# A nanobody against a tetratricopeptide repeat protein

The target was a tetratricopeptide repeat protein from Erysipelotrichaceae, possibly a single domain of a longer chain. The site lay across its helices and two neighbouring loops, where hydrophobic side chains mingled with acidic ones. The binder was a nanobody of 118 residues. Every structure and binding outcome here came from computation, and none was measured.

Target sequence: MNFDQQIYKAMILMDKGRENDAITCLKNCIEQAGENMLACARAHGILGEVYCELEDYASAKEHFEYLVEHQNTLETLYDDALSEEIENAKKNLQNMNS

Starting nanobody: QVQLQESGGGLVQAGGSLRLSCAGSGRSGGFAVMAWFRQAPGKEREFVSSIDLSGDYTVYRDSVKGRFTIARDNAANAVYLQMNSLKPEDTAVYYCAAAYADSTDIYWGQGTQVTVSS

Predicted starting complex, target first:
Amino acid sequence: MNFDQQIYKAMILMDKGRENDAITCLKNCIEQAGENMLACARAHGILGEVYCELEDYASAKEHFEYLVEHQNTLETLYDDALSEEIENAKKNLQNMNS
Amino acid sequence: QVQLQESGGGLVQAGGSLRLSCAGSGRSGGFAVMAWFRQAPGKEREFVSSIDLSGDYTVYRDSVKGRFTIARDNAANAVYLQMNSLKPEDTAVYYCAAAYADSTDIYWGQGTQVTVSS
């Protein structure tokens, strides 16, 4: 299964206002990613945004925290591939704590 | 308990090739990501390349693209770096690094010296 296609499908669902379907898609992506940290981190970042759209900030926080908890590993071993996702997660977490 | 051991370094003339290897031990199961770094004398350690568990996602620093190729053998729990068209600027101690998906720890090898003479 192609993770880029699953991410793209979830983003289309969000654009159509089908946030719960996007969540199902992204959760399936995380389950199927297994030990693929890159795919998991991307899916978690988008899930955080979807839950923010739904004003479910507790769930959003959980997903953004995945990126922050793994920030050192992701930035070290994937270079800058996830830099924007990590920065976005940190900004959202700061806004929720304020 | 988790250990990474590099090998394959040495002295080579500019334009030559070397293949570095790094084998992991101490825990069953594959690393989610394995990577190579290098550190030249008087410089900070710098990222060279990384590869994920599937082998489909590779990253290279710009200065090595087209010359270096990263690969992994999941059955051997190992990562390799094929270094072609070597330049004196590639002279450094090369380090293997790796992480498991369920941990935030990064494991480092002790390094192997690569020296490229002009």

Residues are numbered sequentially along each chain, without an antibody numbering scheme. Each mutant was made from the baseline, meaning the best design up to that point, and compared with it.

## Around the target's Met37 and Leu77

The first mutant changed the nanobody's Ala32 to Lys. This CDR1 alanine rested against the target's Met37. The change was predicted to hurt binding and was dropped. The mutant could not be placed reliably on the target, so there were no new contacts to read. A methyl group suits a close approach to methionine, and a long, charged lysine may have been hard to accommodate there.

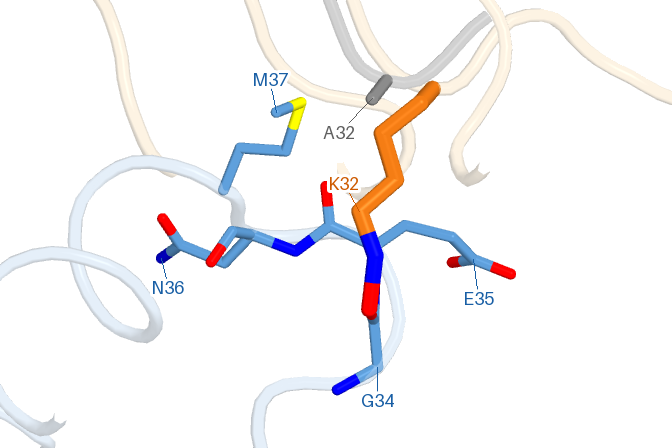
Ala32 to Lys beside the target's Gly34 to Met37, with the old side chain in gray, the new one in orange and target residues in blue. Here and below, any dashes link polar atoms that lie close in one sampled model; a bond that most other predictions lack is treated as absent in the text.

Next came Ala99 to Phe in CDR3, where the alanine only grazed the target's Thr73 and Leu77. Under this change the predicted interface became weaker, and the baseline stood. No dependable binding mode emerged. A light contact need not mean spare room, and the ring probably needed more space than this face of the helix allowed.

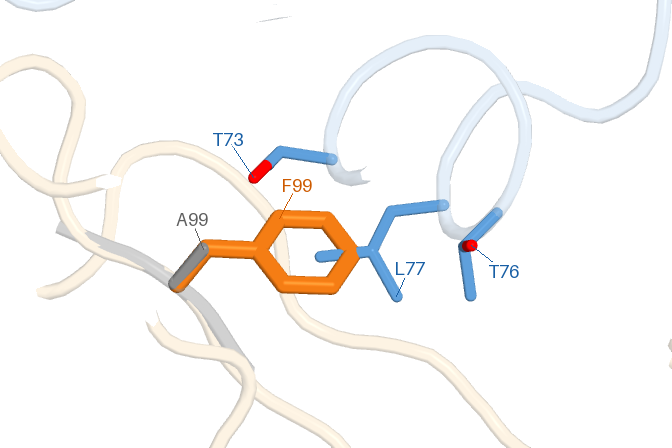
Ala99 to Phe, laid onto the earlier design's pose, with the target's Thr73, Thr76 and Leu77.

Ala32 to Gly was then paired with Asp52 to Asn. Ala32 lay on the target's Met37, while Asp52, in CDR2, brushed its Asn36 and Tyr78. In the prediction this mutant looked like a step backward, and it was set aside. Its placement was uncertain. Glycine removed a methyl contact and could have loosened CDR1, while asparagine removed a charge, but the two effects could not be separated.

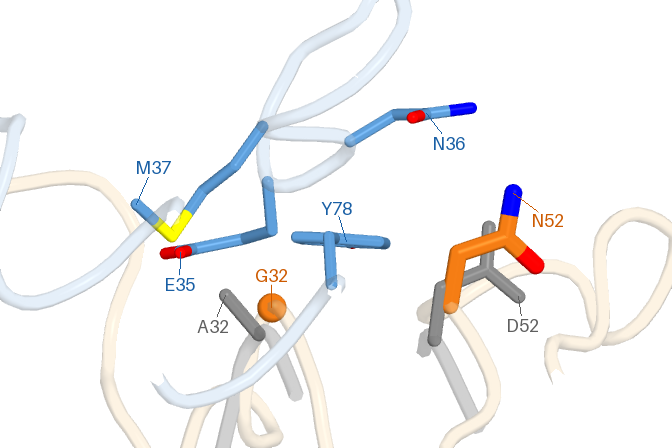
Ala32 to Gly and Asp52 to Asn, with the target's Glu35, Asn36, Met37 and Tyr78.

## Along the target's Glu35 to Leu38 stretch

The next mutant combined Tyr57 to Trp in CDR2 with Thr104 to Lys in CDR3. The tyrosine leaned on the target's Leu38, and the threonine met its Glu69 and made a backbone hydrogen bond to its Thr73. For this pair, predicted binding was much higher, and the mutant became the baseline.

Trp57 kept the contact with the target's Leu38 and also reached Tyr78. Lys104 lost the hydrogen bond and only skimmed the target's Glu69, Asn72 and Thr73. The broader indole, bridging two hydrophobic side chains, offered a plausible explanation, although a positive charge near an acidic surface may also have helped. Neither change was tested alone.

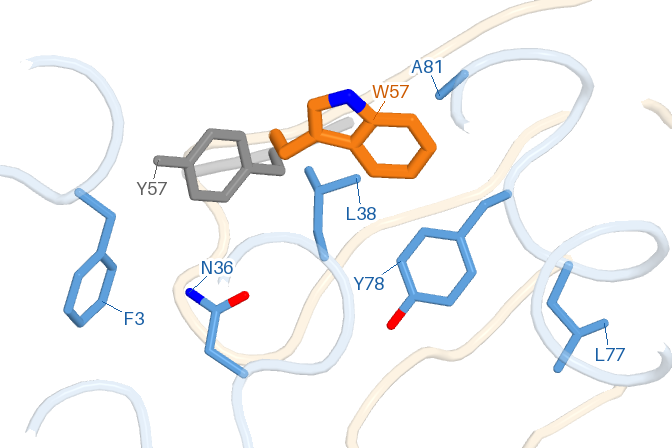
Tyr57 to Trp among the target's Leu38, Leu77, Tyr78 and Ala81.

Ala101 to Lys altered a CDR3 residue that sat against the target's Glu35 and Met37. Relative to the baseline, the computed outcome was a large loss, and the alanine stayed.

The lysine hydrogen-bonded to the backbone of the target's Gly34 and contacted Glu35, Met37 and Cys40. The nanobody's Asp102 gained hydrogen bonds to the target's Tyr66 and His70, and its Ser103 gained one to Thr73. Meanwhile, the nanobody's Ala32 came off the target's Met37, and its framework Phe37 came off Leu77. The longer side chain seemed to have shifted the fit, trading hydrophobic packing for polar contacts that did not repay the cost.

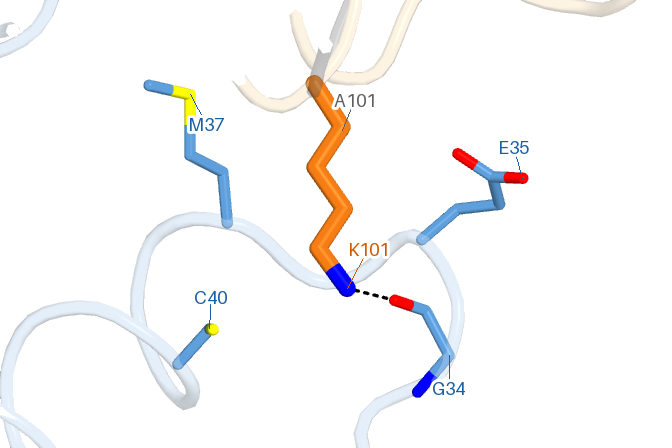
Ala101 to Lys with the target's Gly34, Glu35, Met37 and Cys40.

Ala35 to Asn, in CDR1, came together with Asp52 to Ser. The old residues made only glancing contact with the target, at Leu77 and Asn36 respectively. The pair was predicted to hurt binding badly and was discarded. The model found no convincing arrangement of the complex. An amide beside leucine could have been costly to bury, or Asp52 may have helped to shape CDR2.

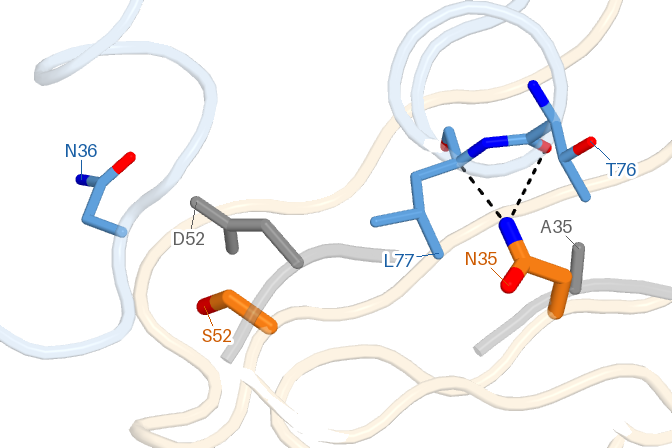
Ala35 to Asn and Asp52 to Ser, with the target's Asn36, Thr76 and Leu77.

Leu53 to Ile changed a CDR2 residue that just reached the target's Glu35. With isoleucine, the modelled interface became stronger, and this mutant took over as the baseline. Ile53 settled against both Glu35 and Asn36 of the target. The two side chains are isomers, so shape was the likely cause: branching nearer the backbone apparently fitted this loop more closely.

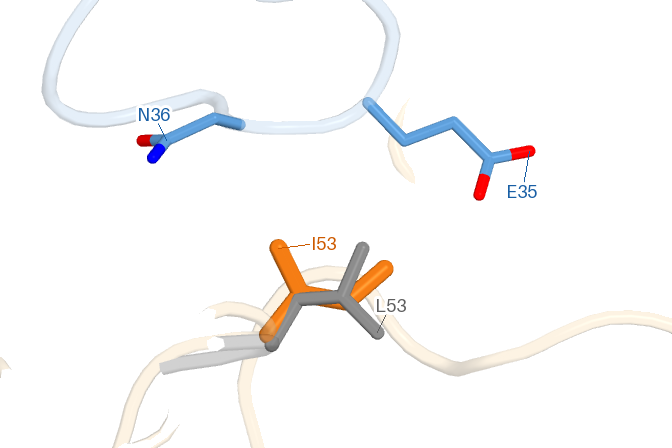
Leu53 to Ile beside the target's Glu35 and Asn36.

## CDR3 and the target's Glu69 to Leu77 helix

One mutant carried Val33 to Ser, Tyr100 to Lys and Ile106 to Thr. In CDR1, Val33 lay on the target's Leu77 and Tyr78. In CDR3, Tyr100 brushed the target's Met37, and Ile106 covered its Asn72, Thr73, Thr76 and Leu77. By prediction, this was a long step backward, and nothing was kept. The complex had no trustworthy pose. Making both residues over the target's Leu77 smaller and polar probably weakened the hydrophobic centre, though losing the tyrosine could also have mattered.

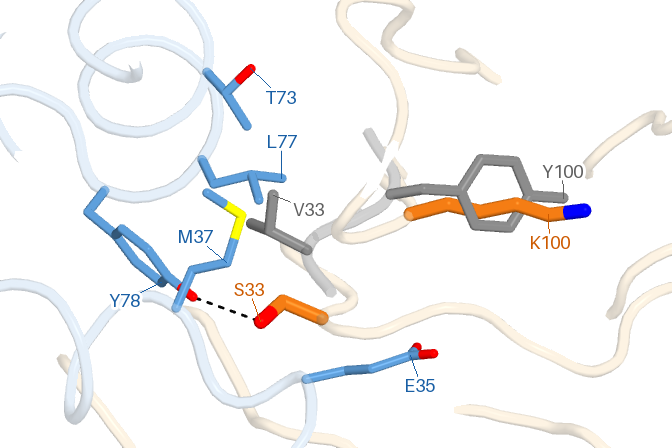
Val33 to Ser and Tyr100 to Lys, with the target's Met37, Leu77 and Tyr78.

Another combined Asp52 to Gly, Ser103 to Lys and Ile106 to Leu. Asp52 lightly touched the target's Asn36, Leu38 and Tyr78, Ser103 grazed its His70 and Thr73, and Ile106 lay along the helix from Asn72 to Leu77. Predicted binding was far lower, and the baseline held. Again the nanobody could not be positioned with confidence. Leucine preserved the hydrophobic character but altered the shape, glycine could have relaxed CDR2, and lysine added bulk and charge. Any of these might have been responsible.

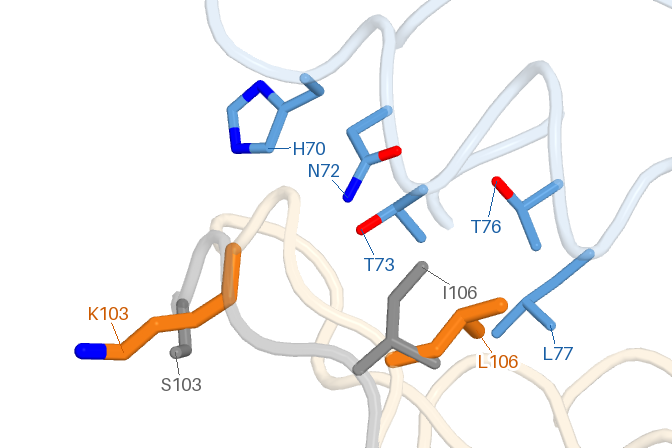
Ile106 to Leu and Ser103 to Lys, laid onto the earlier design's pose, with the target's His70, Asn72, Thr73, Thr76 and Leu77.

Ala101 to Lys returned alongside Lys104 to Leu. In this baseline, Ala101 contacted the target's Glu35 and Met37 and made a backbone hydrogen bond to its His70, while Lys104 rested on its Glu69. The computed outcome was a loss, and both changes were dropped.

Lys101 again bonded to the backbone of the target's Gly34, and Leu104 met its Glu69 and His70. The nanobody's Asp102 again found the target's Tyr66 and His70. However, the nanobody's Ala32 left the target's Met37, and its Ala99 left Thr73. The recurring loss at Met37 suggested that lysine at 101 disturbed the neighbouring packing, while the leucine's contribution remained unclear.

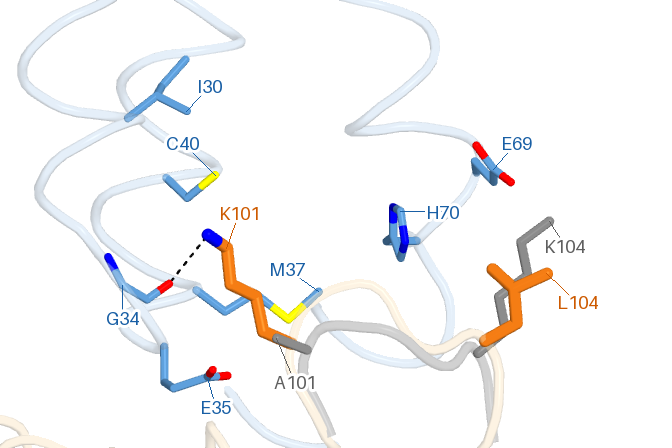
Ala101 to Lys and Lys104 to Leu, with the target's Gly34, Glu35, Met37, Cys40, Glu69 and His70.

Ser103 to His was tried alone, at the spot where serine skimmed the target's His70 and Thr73. It was predicted to damage binding severely and was not adopted. No reliable complex was obtained. The ring may have altered how CDR3 sat in this baseline, but the serine's faint contacts did not explain so large an effect.

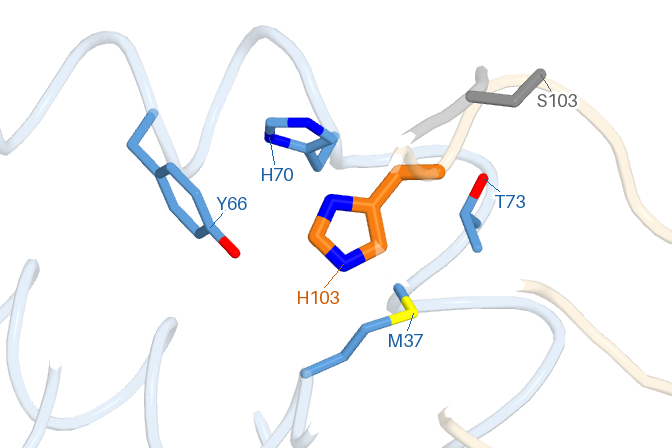
Ser103 to His near the target's Met37, Tyr66, His70 and Thr73.

Val33 to Leu and Ala99 to Leu enlarged two residues at once. The valine sat on the target's Leu77 and Tyr78, and the alanine now sat against its Thr73. Under these changes the predicted interface became much weaker, and the baseline remained. The binding mode was unresolved. Crowding seemed likely, consistent with the earlier phenylalanine at 99, although neither leucine was isolated.

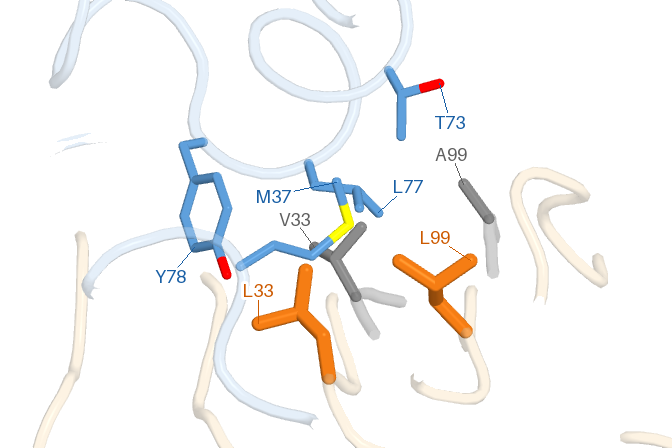
Val33 to Leu and Ala99 to Leu, with the target's Met37, Thr73, Leu77 and Tyr78.

## The flanking loops and the target's Leu77

The next mutant brought together Gly30 to Ile, Val59 to Arg and Ser103 to His. Gly30, in CDR1, grazed the target's Glu35, Val59 in CDR2 lay against its Asp79, and Ser103 brushed its His70 and Thr73. In the prediction this looked like an improvement, and all three changes entered the baseline.

Arg59 formed salt bridges with the target's Asp79 and Asp80 and also contacted Ala81. Ile30 and His103 touched the target as lightly as their predecessors had. The arginine was the likeliest source of the gain, since its guanidinium complemented neighbouring carboxylates, but it was never tested separately. His103 had fared badly alone, so its effect apparently depended on the accompanying changes.

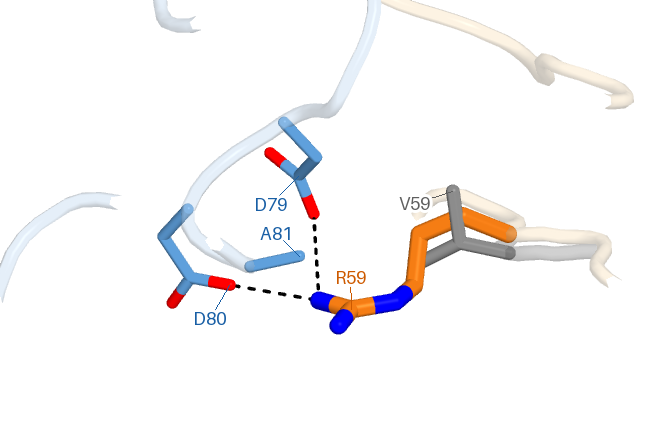
Val59 to Arg beside the target's Asp79, Asp80 and Ala81.

Ile53 to Glu, Ala101 to Ser and Lys104 to Phe followed. Ile53 contacted the target's Glu35 and Asn36, Ala101 its Glu35 and Met37, and Lys104 its Glu69. For this trio, predicted binding was lower, and none was carried forward.

Glu53 kept the same neighbours, and Ser101 added a hydrogen bond to the target's Glu35. Phe104 lay against the target's His70, with a backbone hydrogen bond to Thr73. The nanobody's Ala32 gained contact with the target's Glu35, but its Phe37 lost Leu77 and its Ala99 lost Thr73. Placing one glutamate beside another and removing a positive charge may both have been unfavourable. Once more, added hydrogen bonds came with lost central packing.

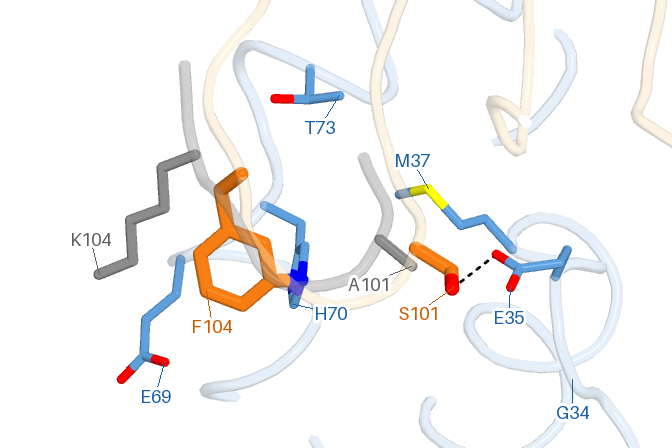
Ala101 to Ser and Lys104 to Phe, with the target's Glu35, Met37, Glu69, His70 and Thr73.

Ala98 to Met and Asp105 to His both fell in CDR3. The alanine only just reached the target's Leu77, and the aspartate had no consistent partner on the target. Against the baseline, the computed outcome was a loss, so the pair was rejected. Met98 still only grazed that leucine, and His105 likewise found no steady partner. The contacts did not explain the result.

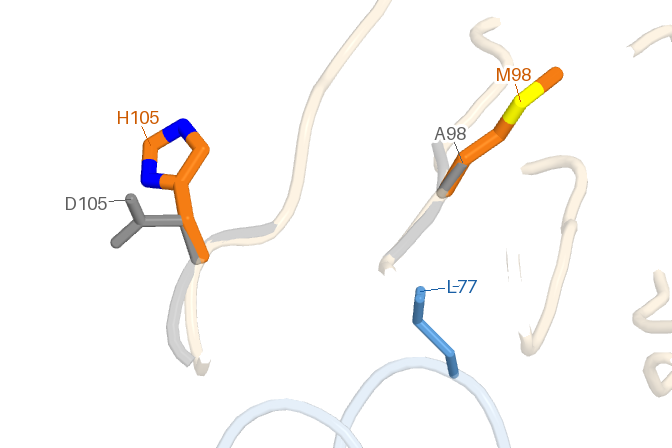
Ala98 to Met and Asp105 to His, with the target's Leu77.

Ala35 to Gly was combined with Ser50 to Asp. Ala35 brushed the target's Leu77, and Ser50, in CDR2, hydrogen-bonded to the backbone of that same residue. The pair was predicted to hurt binding greatly, and the baseline was retained.

The nanobody adopted a different pose, with Asp50 hydrogen-bonded to the target's Gln5 and lying against Tyr8, which Gly35 also grazed. A serine hydroxyl can donate a hydrogen bond to a backbone carbonyl, whereas a charged aspartate cannot, and this one would also have sat near the target's acidic loop. That could explain the move, though the glycine may have contributed.

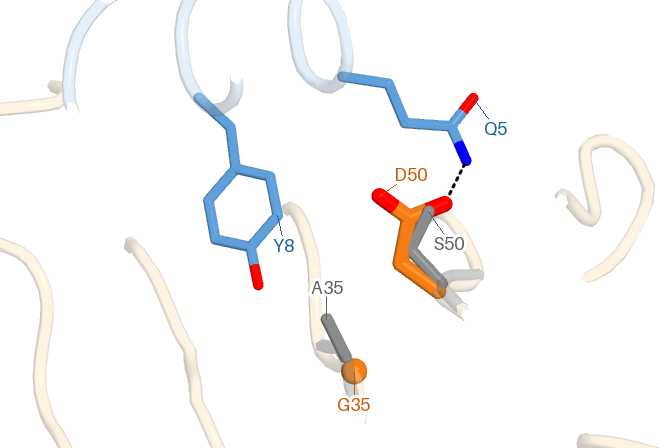
Ser50 to Asp and Ala35 to Gly, with the old binder laid onto the new pose, beside the target's Gln5 and Tyr8.

## The whole interface

The best design carried Gly30 to Ile, Leu53 to Ile, Tyr57 to Trp, Val59 to Arg, Ser103 to His and Thr104 to Lys. It was predicted to bind far better than the starting nanobody, with a confidently modelled interface.

Final nanobody: QVQLQESGGGLVQAGGSLRLSCAGSGRSGIFAVMAWFRQAPGKEREFVSSIDISGDWTRYRDSVKGRFTIARDNAANAVYLQMNSLKPEDTAVYYCAAAYADHKDIYWGQGTQVTVSS

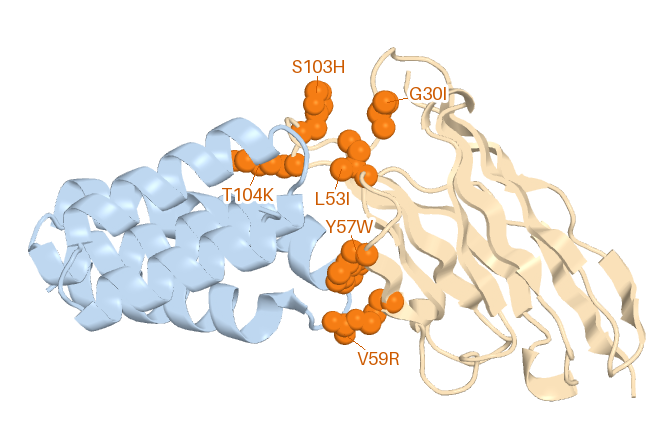
The whole final complex, with the target in pale blue, the binder in pale orange and the side chains that differ from the start as orange spheres.

The predictions favoured a close-fitting hydrophobic centre over the target's Thr76, Leu77 and Tyr78. The nanobody supplied it through Val33, Ile106 and framework Phe37 and Trp108, with the small, polar Ser50 bonding to the target's backbone. Alanine was favoured at binder positions 32 and 101, against the target's Met37, and at 99, against its Thr73.

Around that centre, the favoured design placed a branched Ile53 on the target's Glu35 and Asn36, and a broad aromatic Trp57 across its Leu38, Tyr78 and Ala81. Basic side chains faced the acidic edges, with Arg59 at the target's Asp79 and Asp80 and Lys104 near its Glu69. Framework Phe47 also rested on the target's Asp79. Of the retained changes, only Ile53 showed a predicted benefit on its own.

The predictions argued against bulk at the three alanines and against giving up central packing for extra hydrogen bonds. With less certainty, because these changes came in combinations, they also disfavoured replacing the nanobody's Val33, Ala35, Asp52 or Ile106, or putting acidic side chains at its positions 50 and 53.